The starting design was an antibody Fv set against a bacterial protein containing a pyridine nucleotide-disulphide oxidoreductase dimerisation domain. Every gain, loss and tie below is a computed estimate, and the structures are likewise models, with nothing measured.

The target: MFTTPELGRVGLSETEALHAGYGIRIATMPVSAIPRARTVGQLDGAWKAVVERGTDRILGAALHGRGSSEVIAVIHMAMLGDVPYQQLRDAVITHPTMAEGLQLLFSDAFLAP

The starting Fv: VH: QVQLVQSGAEVKKPGSSVKVSCKASGGSVIFIFFSWVRQAPGQGLEWMGWILPLLGITNYAQKFQGRVIITADESSNTAYMELNSLKSEDTAVYYCAKITFIADPDRPGGTTRFLGIWGQGTMVTVSS VL: DIVLTQTPLSLPVSLGDQASISCRSSQSLVRFDGNTLLHWYLQKPGQSPKLLIYKVSNRASGVPDRFSGSGSGTDFTLKISRVEAEDLGVYFCSQVGMSLRYTFGAGTKLELK

Predicted structure:
């Protein structure tokens, strides 16, 4: 069965955030960069997040790939609490960790200055 | 619908600590923002802080910073509030509450948030 | 921090009276997105607080239409067109700020003359 990668989206896109007058930083990461995804052969998709300058809170995210709906729920909870991206990046998530990619996404490797 | 049931009343001496529990039913504790609010006899409501158990993240009101510890335990589906170095002024009913979020379909990215579900309250009396 | 000042602190009424309660904020509560997260709670004797009005003027589920909220910016009002016995108790205005930080007014006790 050939399926289109799932798309999960929450909050503002890059364009919407810019139009609303936010200063932003963009994180973009291919799913293939995640070691766990490479081990199980799930390489399709990309993750993108929009971070507000100054507050470091997450304004939005779009995740393409298998399992994206669970990860988007984690991002959404962080957004509702106005949690700075560093706290989400560094959080100890108490459920099985499809969120390994969040640590990478918000690292210096993928979060643009 | 989530329901919150709190532990029973406590009498404490000054200088001691109290730990109030808040057991959730009808939903997993890890997906709930638990807020704690207290009310001294005949007085108003005072927000103390919240926890998001999913991420282990807390936020405390400045007045209680350093004295309050809010935790949660997934296995028992219970949130806790511990208040240390008790004084007579800490005599109050302590409430746990769930923050309810409502999306605004007419304002993208807009979310209403309020304390929608409250526990029954726990009376803590601090006296010598 | 935002301070909410309620007046009056005690409001004696006869059943059937109109009642009006004021809440004044030390700062504007209008958010970037145009929302004003000013809420009203009612605490009946011996009970936990319950949401009455959210976002200035929206009645919570099950709240009768004799309750109305209004206001903007820093000045807000809760009105009860005809007080009934079940309306007695303490009314609190509340705001919620960044990072879900809550502030309450001191409360207005609605009581029989």
């Amino acid at each position: 069965m050939f399926t289109t990668p799932e798309l999960g989206r929450v909050g503002l896109s890059e364009t919407e955030a810019l139009h609303a007058g936010y200063g932003i930083r963009i994180a973009t990461m291919p799913v293939s960069a995640i070691p766990r995804a490479r081990t199980v052969g799930q390489l399709d998709g990309a993750w993108k997040a929009v971070v507000e300058r100054g507050t470091d809170r997450i304004l939005g995210a779009a995740l393409h790939g298998r399992g994206s709906s669970e990860v988007i729920a984690v991002i959404h909870m962080a957004m509702l609490g106005d949690v700075p991206y560093q706290q989400l990046r560094d959080a100890v998530i108490t459920h099985p960790t499809m969120a390994e990619g969040l640590q990478l996404l918000f690292s210096d490797a993928f979060l643009a200055p | 619908q989530v329901q919150l049931v709190q532990s029973g009343a406590e009498v404490k001496k000054p200088g001691s600590s109290v730990k109030v529990s808040c057991k959730a039913s009808g939903g997993s504790v890890i997906f709930i923002f638990f807020s704690w609010v207290r009310q001294a006899p005949g007085q108003g409501l005072e927000w103390m802080g919240w926890i998001l158990p999913l991420l282990g993240i807390t936020n405390y009101a400045q007045k209680f910073q350093g004295r309050v510890i809010i935790t949660a335990d997934e296995s028992s589906n219970t949130a806790y509030m511990e208040l240390n170095s008790l004084k007579s002024e800490d005599t109050a009913v302590y409430y746990c509450a769930k923050i309810t979020f409502i999306a605004d379909p007419d304002r993208p990215g807009g979310t209403t948030r309020f304390l929608g579900i409250w526990g029954q309250g726990t009376m803590v009396t601090v006296s010598s | 921090d935002i301070v909410l000042t309620q007046t009056p602190l005690s409001l004696p009424v006869s059943l059937g009276d109109q009642a009006s309660i004021s809440c004044r904020s030390s700062q504007s509560l209008v958010r970037f997105d145009g929302n004003t997260l000013l809420h009203w709670y009612l605490q009946k004797p011996g009970q936990s607080p319950k949401l009455l009005i959210y976002k200035v003027s929206n009645r919570a589920s099950g709240v009768p239409d004799r309750f109305s909220g209004s206001g903007s910016g820093t000045d807000f009002t809760l009105k009860i067109s005809r007080v009934e016995a079940e309306d007695l108790g303490v009314y609190f205005c509340s705001q919620v700020g960044m990072s879900l930080r809550y502030t309450f007014g001191a409360g207005t006790k609605l009581e029989l003359k």

Numbering runs sequentially along each chain. Heavy F33 (CDR-H1) and F101 (CDR-H3) rested on the end of a target helix, F33 covering M77, L80 and G81, and F101 meeting L80. In CDR-H2, heavy L52, L54, L55 and I57 spread over a mostly hydrophobic target surface of V74, M77, A78, V83, Q87, L88, A91 and I93. Light M98, S99 and L100 (CDR-L3) gathered around target G81 and D82, while light F32 (CDR-L1) reached target Y22. This design was the first incumbent, the one each trial had to beat.

Trial 1 changed heavy F to L at position 101 and heavy T to S at position 111. With these substitutions, predicted binding weakened sharply. F101 had leaned on target L80 and T111 had grazed it. The variant could not be placed reliably, perhaps because both smaller side chains left that leucine less covered.

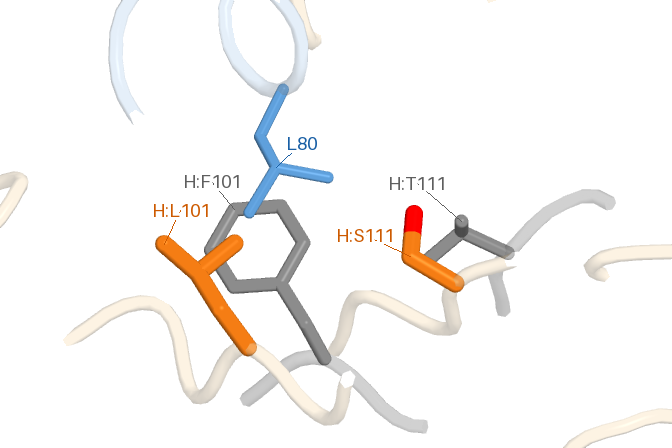
Heavy F to L at 101 and T to S at 111 beside target L80, with old side chains gray, new ones orange and target residues blue. The close-ups each come from a single predicted structure, whose polar contacts are dashed; the description keeps to bonds found in a majority of the models.

Trial 2 took heavy L to I at position 54 and heavy I to M at position 57. The variant seemed, in the model, to bind less strongly than the incumbent. M57 kept the contacts with target V83 and Q87, but I54 held only V74, letting go of target M77. Branching nearer the backbone may have spoiled its reach. Heavy L55 also lost target A91.

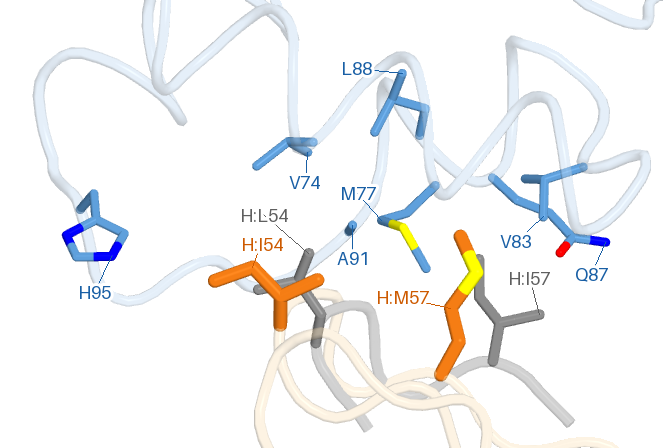
Heavy L to I at 54 and I to M at 57, with target V74, M77, V83 and Q87.

Trial 3 changed heavy L to S at both positions 54 and 55. What that did to predicted binding was reduce it greatly. These leucines had covered the target's greasy patch from V74 to I93. No dependable complex emerged, and small polar serines presumably could not bury that surface.

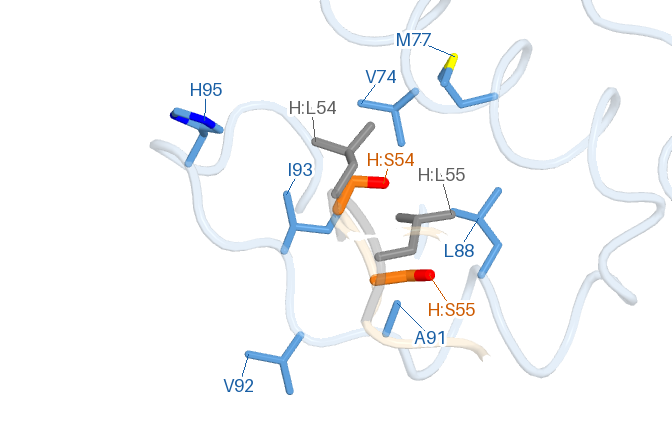
Heavy L to S at 54 and 55, laid onto the earlier pose, near target V74, M77, L88 and A91.

Trial 4 was heavy F to W at position 33 and heavy W to H at position 50. Applied together, they yielded a looser predicted binder. W33 hydrogen-bonded to the backbone of target M77 and touched G81 and V83, but gave up the phenylalanine's packing against M77 and L80. Heavy L54 lost M77 too, and H50 dropped a faint contact with target G81. The new bond apparently did not repay those losses.

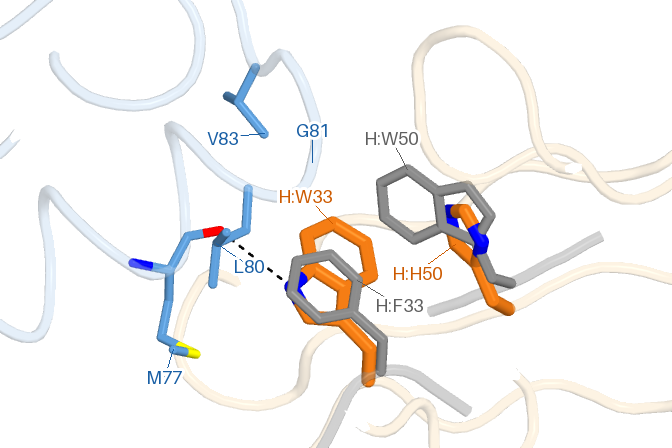
Heavy F to W at 33 and W to H at 50, with target M77, L80, G81 and V83.

Trial 5 paired heavy I to K at position 30 with light F to W at position 32. I flagged it as probably indistinguishable from the incumbent in predicted binding. Heavy position 30 stayed clear of the target, and light W32 lay against target Y22 as the phenylalanine had. The bigger ring found nothing new, and neither substitution was kept.

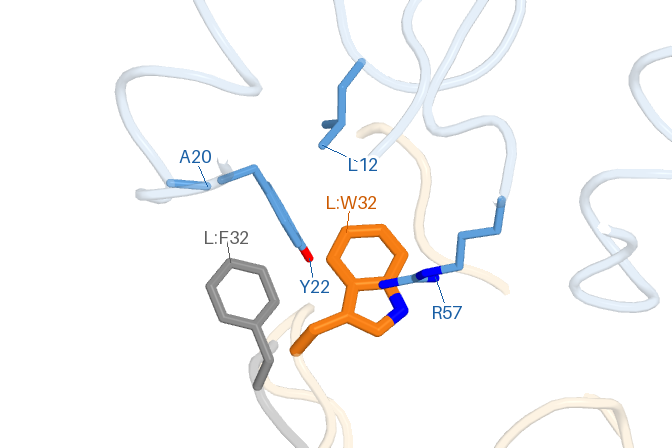
Light F to W at 32, with target Y22 and R57.

Trial 6 changed heavy R to I at position 113 and light M to L at position 98. With this pair, computed binding fell steeply. R113, in CDR-H3, had brushed target L80 and D82, and M98 had rested against D82. There was no trustworthy model of the new contacts, but removing a positive charge beside an aspartate was one plausible cost.

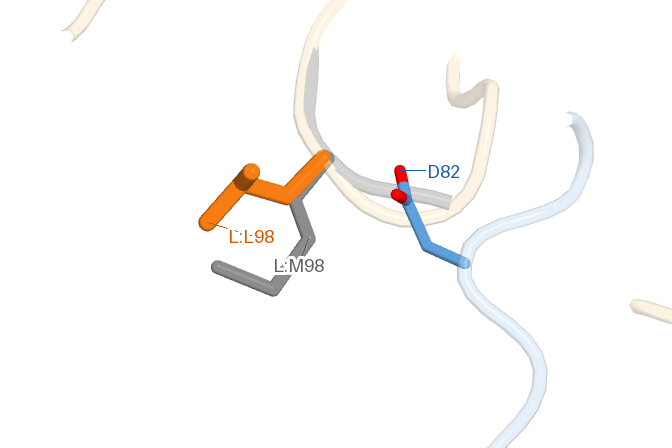
Light M to L at 98, laid onto the earlier pose, beside target D82.

Trial 7 tried heavy I to V at position 30 and heavy L to R at position 52. This variant appeared to bind far less strongly in the prediction. I30 had made no lasting contact, whereas L52 had sat on target M77. The Fv found no convincing placement, and I suspected the long, charged arginine in that hydrophobic spot.

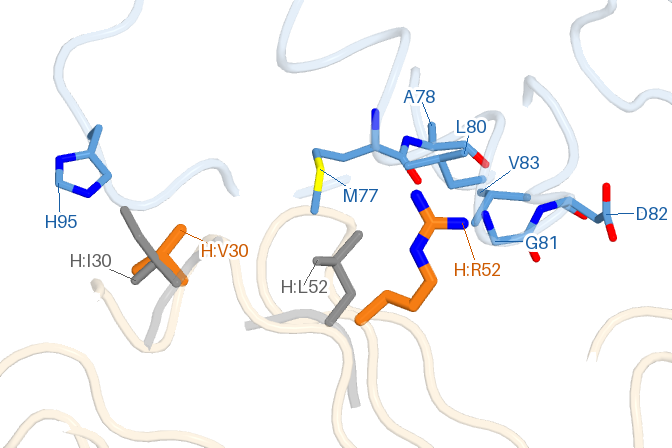
Heavy L to R at 52 and I to V at 30, laid onto the earlier pose, with target M77, A78 and G81.

Trial 8 made heavy G to L at position 109 and light S to N at position 99. Their effect on predicted binding was to improve it. The CDR-H3 glycine had offered the target nothing, but leucine reached target L12, on a loop, and L59, on a strand. Light N99 kept its main-chain hydrogen bond to target D82 and added one to that residue's backbone. Nearby, heavy P108 settled against target L12 and heavy R113 formed a salt bridge with D82. Either substitution could have driven the gain, and both entered the new incumbent.

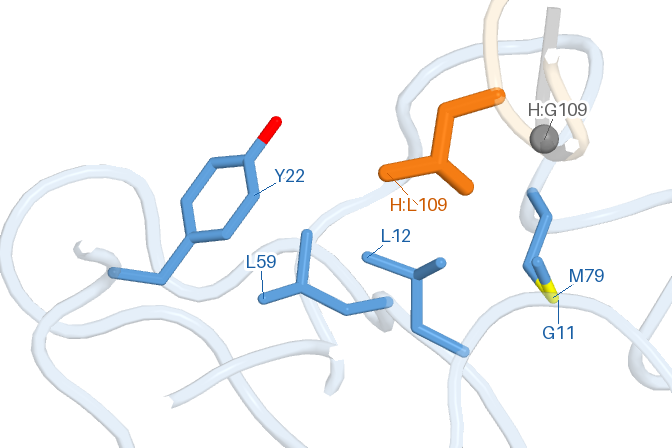
Heavy G to L at 109, with target L12, Y22 and L59.

Trial 9 combined heavy F to L at position 101 with light M to N at position 98. On this incumbent, they yielded a much looser predicted binder. F101 had covered target L80, and M98 had lain along target R57 and D82. The variant's position was too uncertain to read. Leucine at heavy 101 had again accompanied a collapse, which cast suspicion on it without clearing its partners.

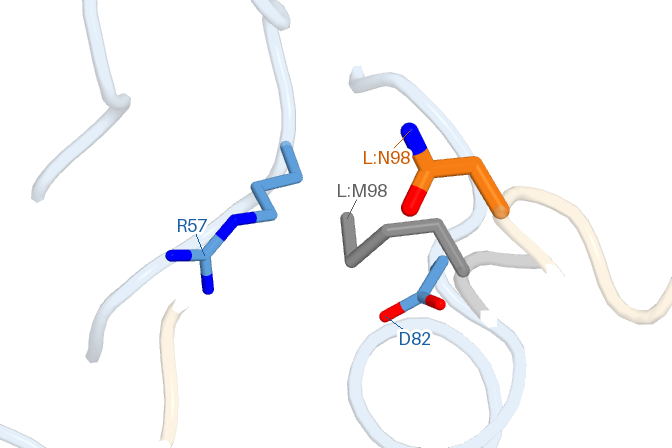
Light M to N at 98, with target R57 and D82.

Trial 10 returned heavy L to G at position 109 and changed heavy R to K at position 113. I marked it as probably looser than the incumbent, going by the model. K113 preserved the salt bridge to target D82 and hydrogen-bonded to the backbone of L80. G109, however, only skimmed target L12 and R57, leaving L59, and heavy P108 came away from L12. The lost hydrophobic contact looked the likelier cause.

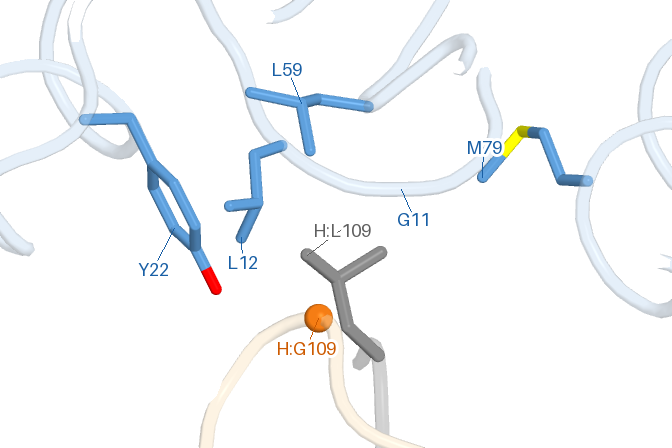
Heavy L to G at 109, with target L12, Y22 and L59.

Trial 11 was heavy L to F at position 109 and light F to L at position 32. With these, modelled binding weakened. F109 kept target L12 but missed L59, and heavy P108 again lost L12, suggesting that a flat ring fitted less well. Light position 32 shifted from target R57, where the phenylalanine had by then settled, to Y22.

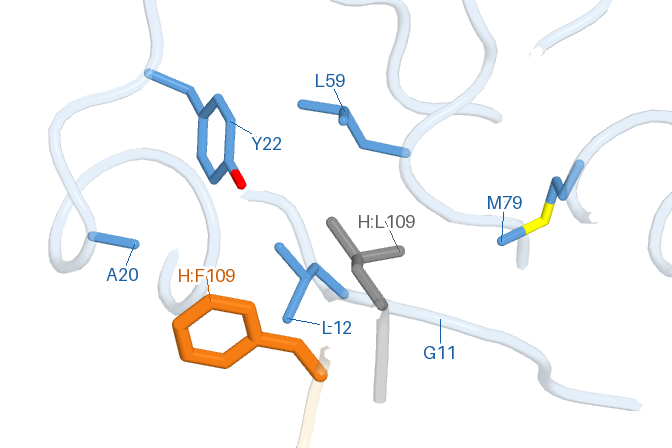
Heavy L to F at 109, with target L12, Y22 and L59.

Trial 12 changed heavy V to I at position 29 and light F to K at position 32. It seemed from the prediction that this variant bound more strongly than the incumbent. Heavy position 29 touched nothing steadily before or after. Light K32 left target R57, lay along Y22 and formed a salt bridge with E52 on a target strand. Lysine's greasy stem and charged tip suited that pair and probably explained the gain, even though light R31 came near the like-charged target R57. Both substitutions were carried forward.

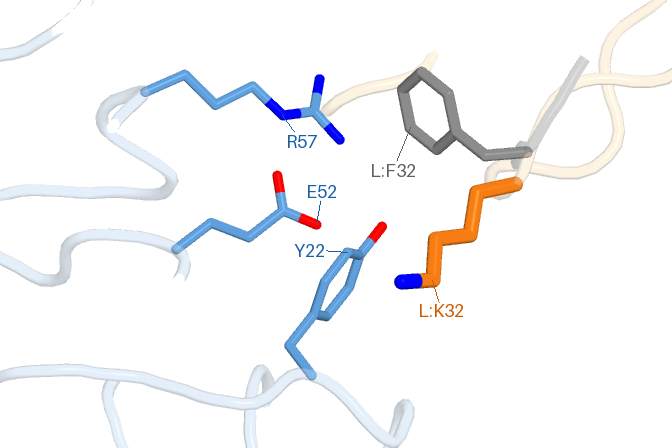
Light F to K at 32, with target Y22, E52 and R57.

Trial 13 changed heavy L to Y at both positions 52 and 109. What this did to computed binding was cut it severely. L52 had met target M77, and L109 had nestled among target L12, Y22 and L59. No credible arrangement was found, and either tyrosine might have been too bulky.

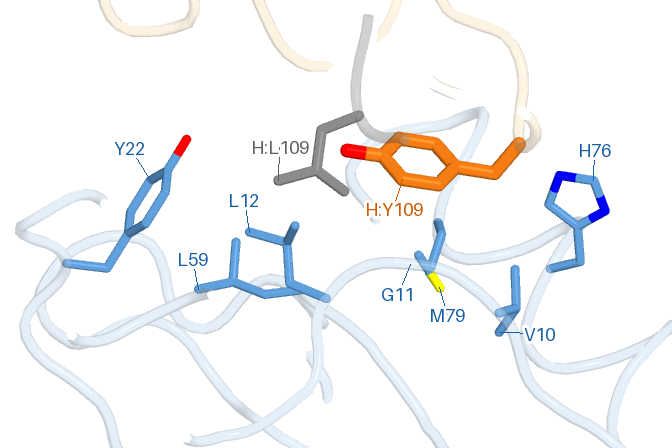
Heavy L to Y at 109, laid onto the earlier pose, with target L12, Y22 and L59.

Trial 14 took heavy L to F at position 54 and light L to G at position 100. Applied to the incumbent, they gave a far looser predicted binder. F54, like the earlier isoleucine, kept target V74 and lost M77, and heavy F33 slipped off M77 as well. Light G100 only grazed target G81, which the leucine had covered, and light M98 left target D82. Packing seemed to have suffered on both chains.

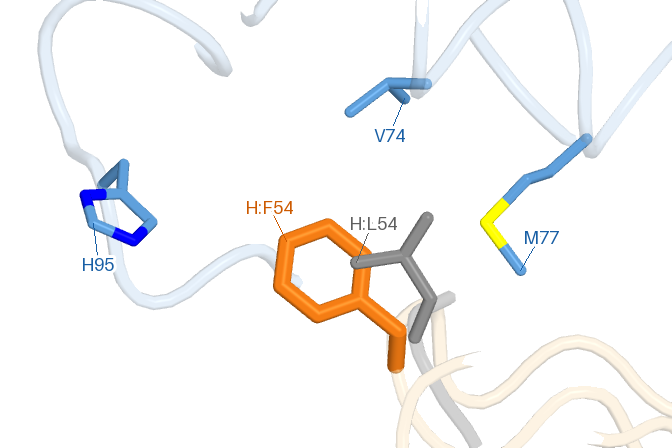
Heavy L to F at 54, with target V74, M77 and H95.

Trial 15 changed heavy F to Y at position 33 and heavy A to E at position 103. I flagged it as probably tighter than the incumbent in predicted binding. Y33 stayed against target M77 and G81 and hydrogen-bonded to their backbone. Tryptophan had bonded there too, but without keeping the M77 packing. Y33 did leave target L80, but E103, replacing a CDR-H3 alanine with no steady contact, lay against L80 and hydrogen-bonded to target H76. The credit could not be divided, and both joined the incumbent.

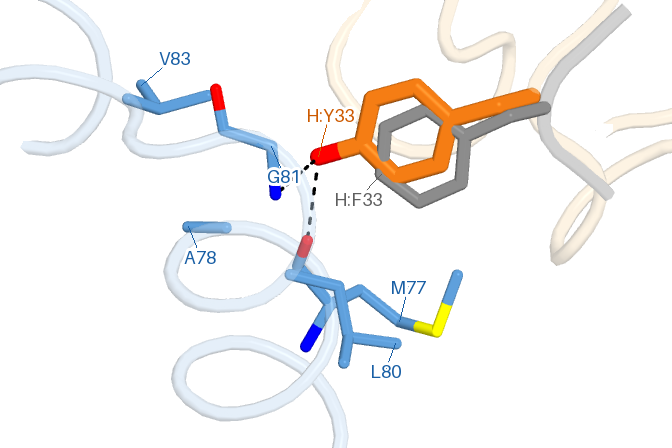
Heavy F to Y at 33, with target M77, L80 and G81.

Trial 16 paired heavy L to K at position 109 with heavy T to Y at position 111. With these substitutions, expected binding declined. K109 kept target L12 and gained a salt bridge to E16, but abandoned Y22 and L59. Y111, replacing a threonine that had just brushed target L80, pressed against L80 and H76 and hydrogen-bonded to the histidine, while heavy E103 lost its own bond there. The tyrosine apparently only took over an existing bond, and the salt bridge seemed a poor trade for hydrophobic contact.

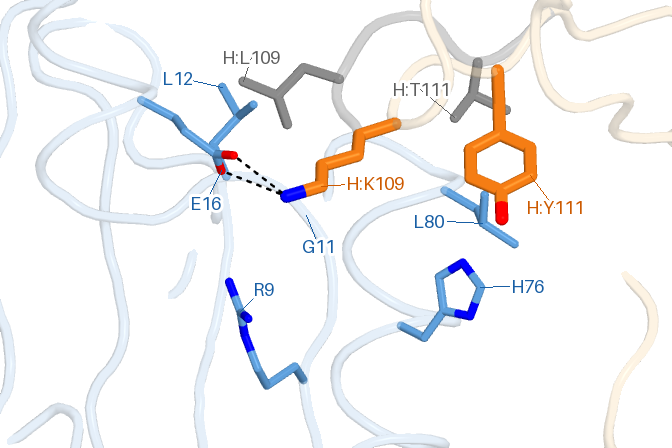
Heavy L to K at 109 and T to Y at 111, with the old binder laid onto the new pose, near target L12, E16, H76 and L80.

The best design overall was therefore the one from trial 15, predicted to bind far better than the start, with a confidently modelled interface. It carried heavy I29, Y33, E103 and L109, and light K32 and N99.

Its sequence: VH: QVQLVQSGAEVKKPGSSVKVSCKASGGSIIFIYFSWVRQAPGQGLEWMGWILPLLGITNYAQKFQGRVIITADESSNTAYMELNSLKSEDTAVYYCAKITFIEDPDRPLGTTRFLGIWGQGTMVTVSS VL: DIVLTQTPLSLPVSLGDQASISCRSSQSLVRKDGNTLLHWYLQKPGQSPKLLIYKVSNRASGVPDRFSGSGSGTDFTLKISRVEAEDLGVYFCSQVGMNLRYTFGAGTKLELK

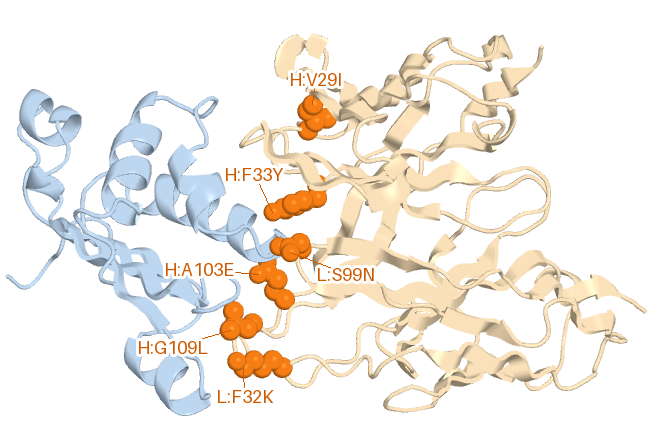
The final complex, with the target pale blue, the binder pale orange and side chains that differ from the start as orange spheres.

Since substitutions always came in pairs, the preferences at individual positions remained inferences. The predictions favored a hydrophobic core over target V74, M77, L80 and L88, supplied by leucines at heavy 52, 54 and 55 and phenylalanine at heavy 101, with tyrosine at heavy 33 both packing and bonding to the helix backbone. Leucine at heavy 109 best suited the separate patch of target L12, Y22 and L59. Around these, they favored matched polar partners: glutamate at heavy 103 for target H76, lysine at light 32 for target E52, and arginine at heavy 113 and asparagine at light 99 for target D82, backed by light M98 and L100. They disfavored shrinking, enlarging or charging the contact leucines, loosening the cover on target M77, and buying a new polar bond at the price of existing hydrophobic contact.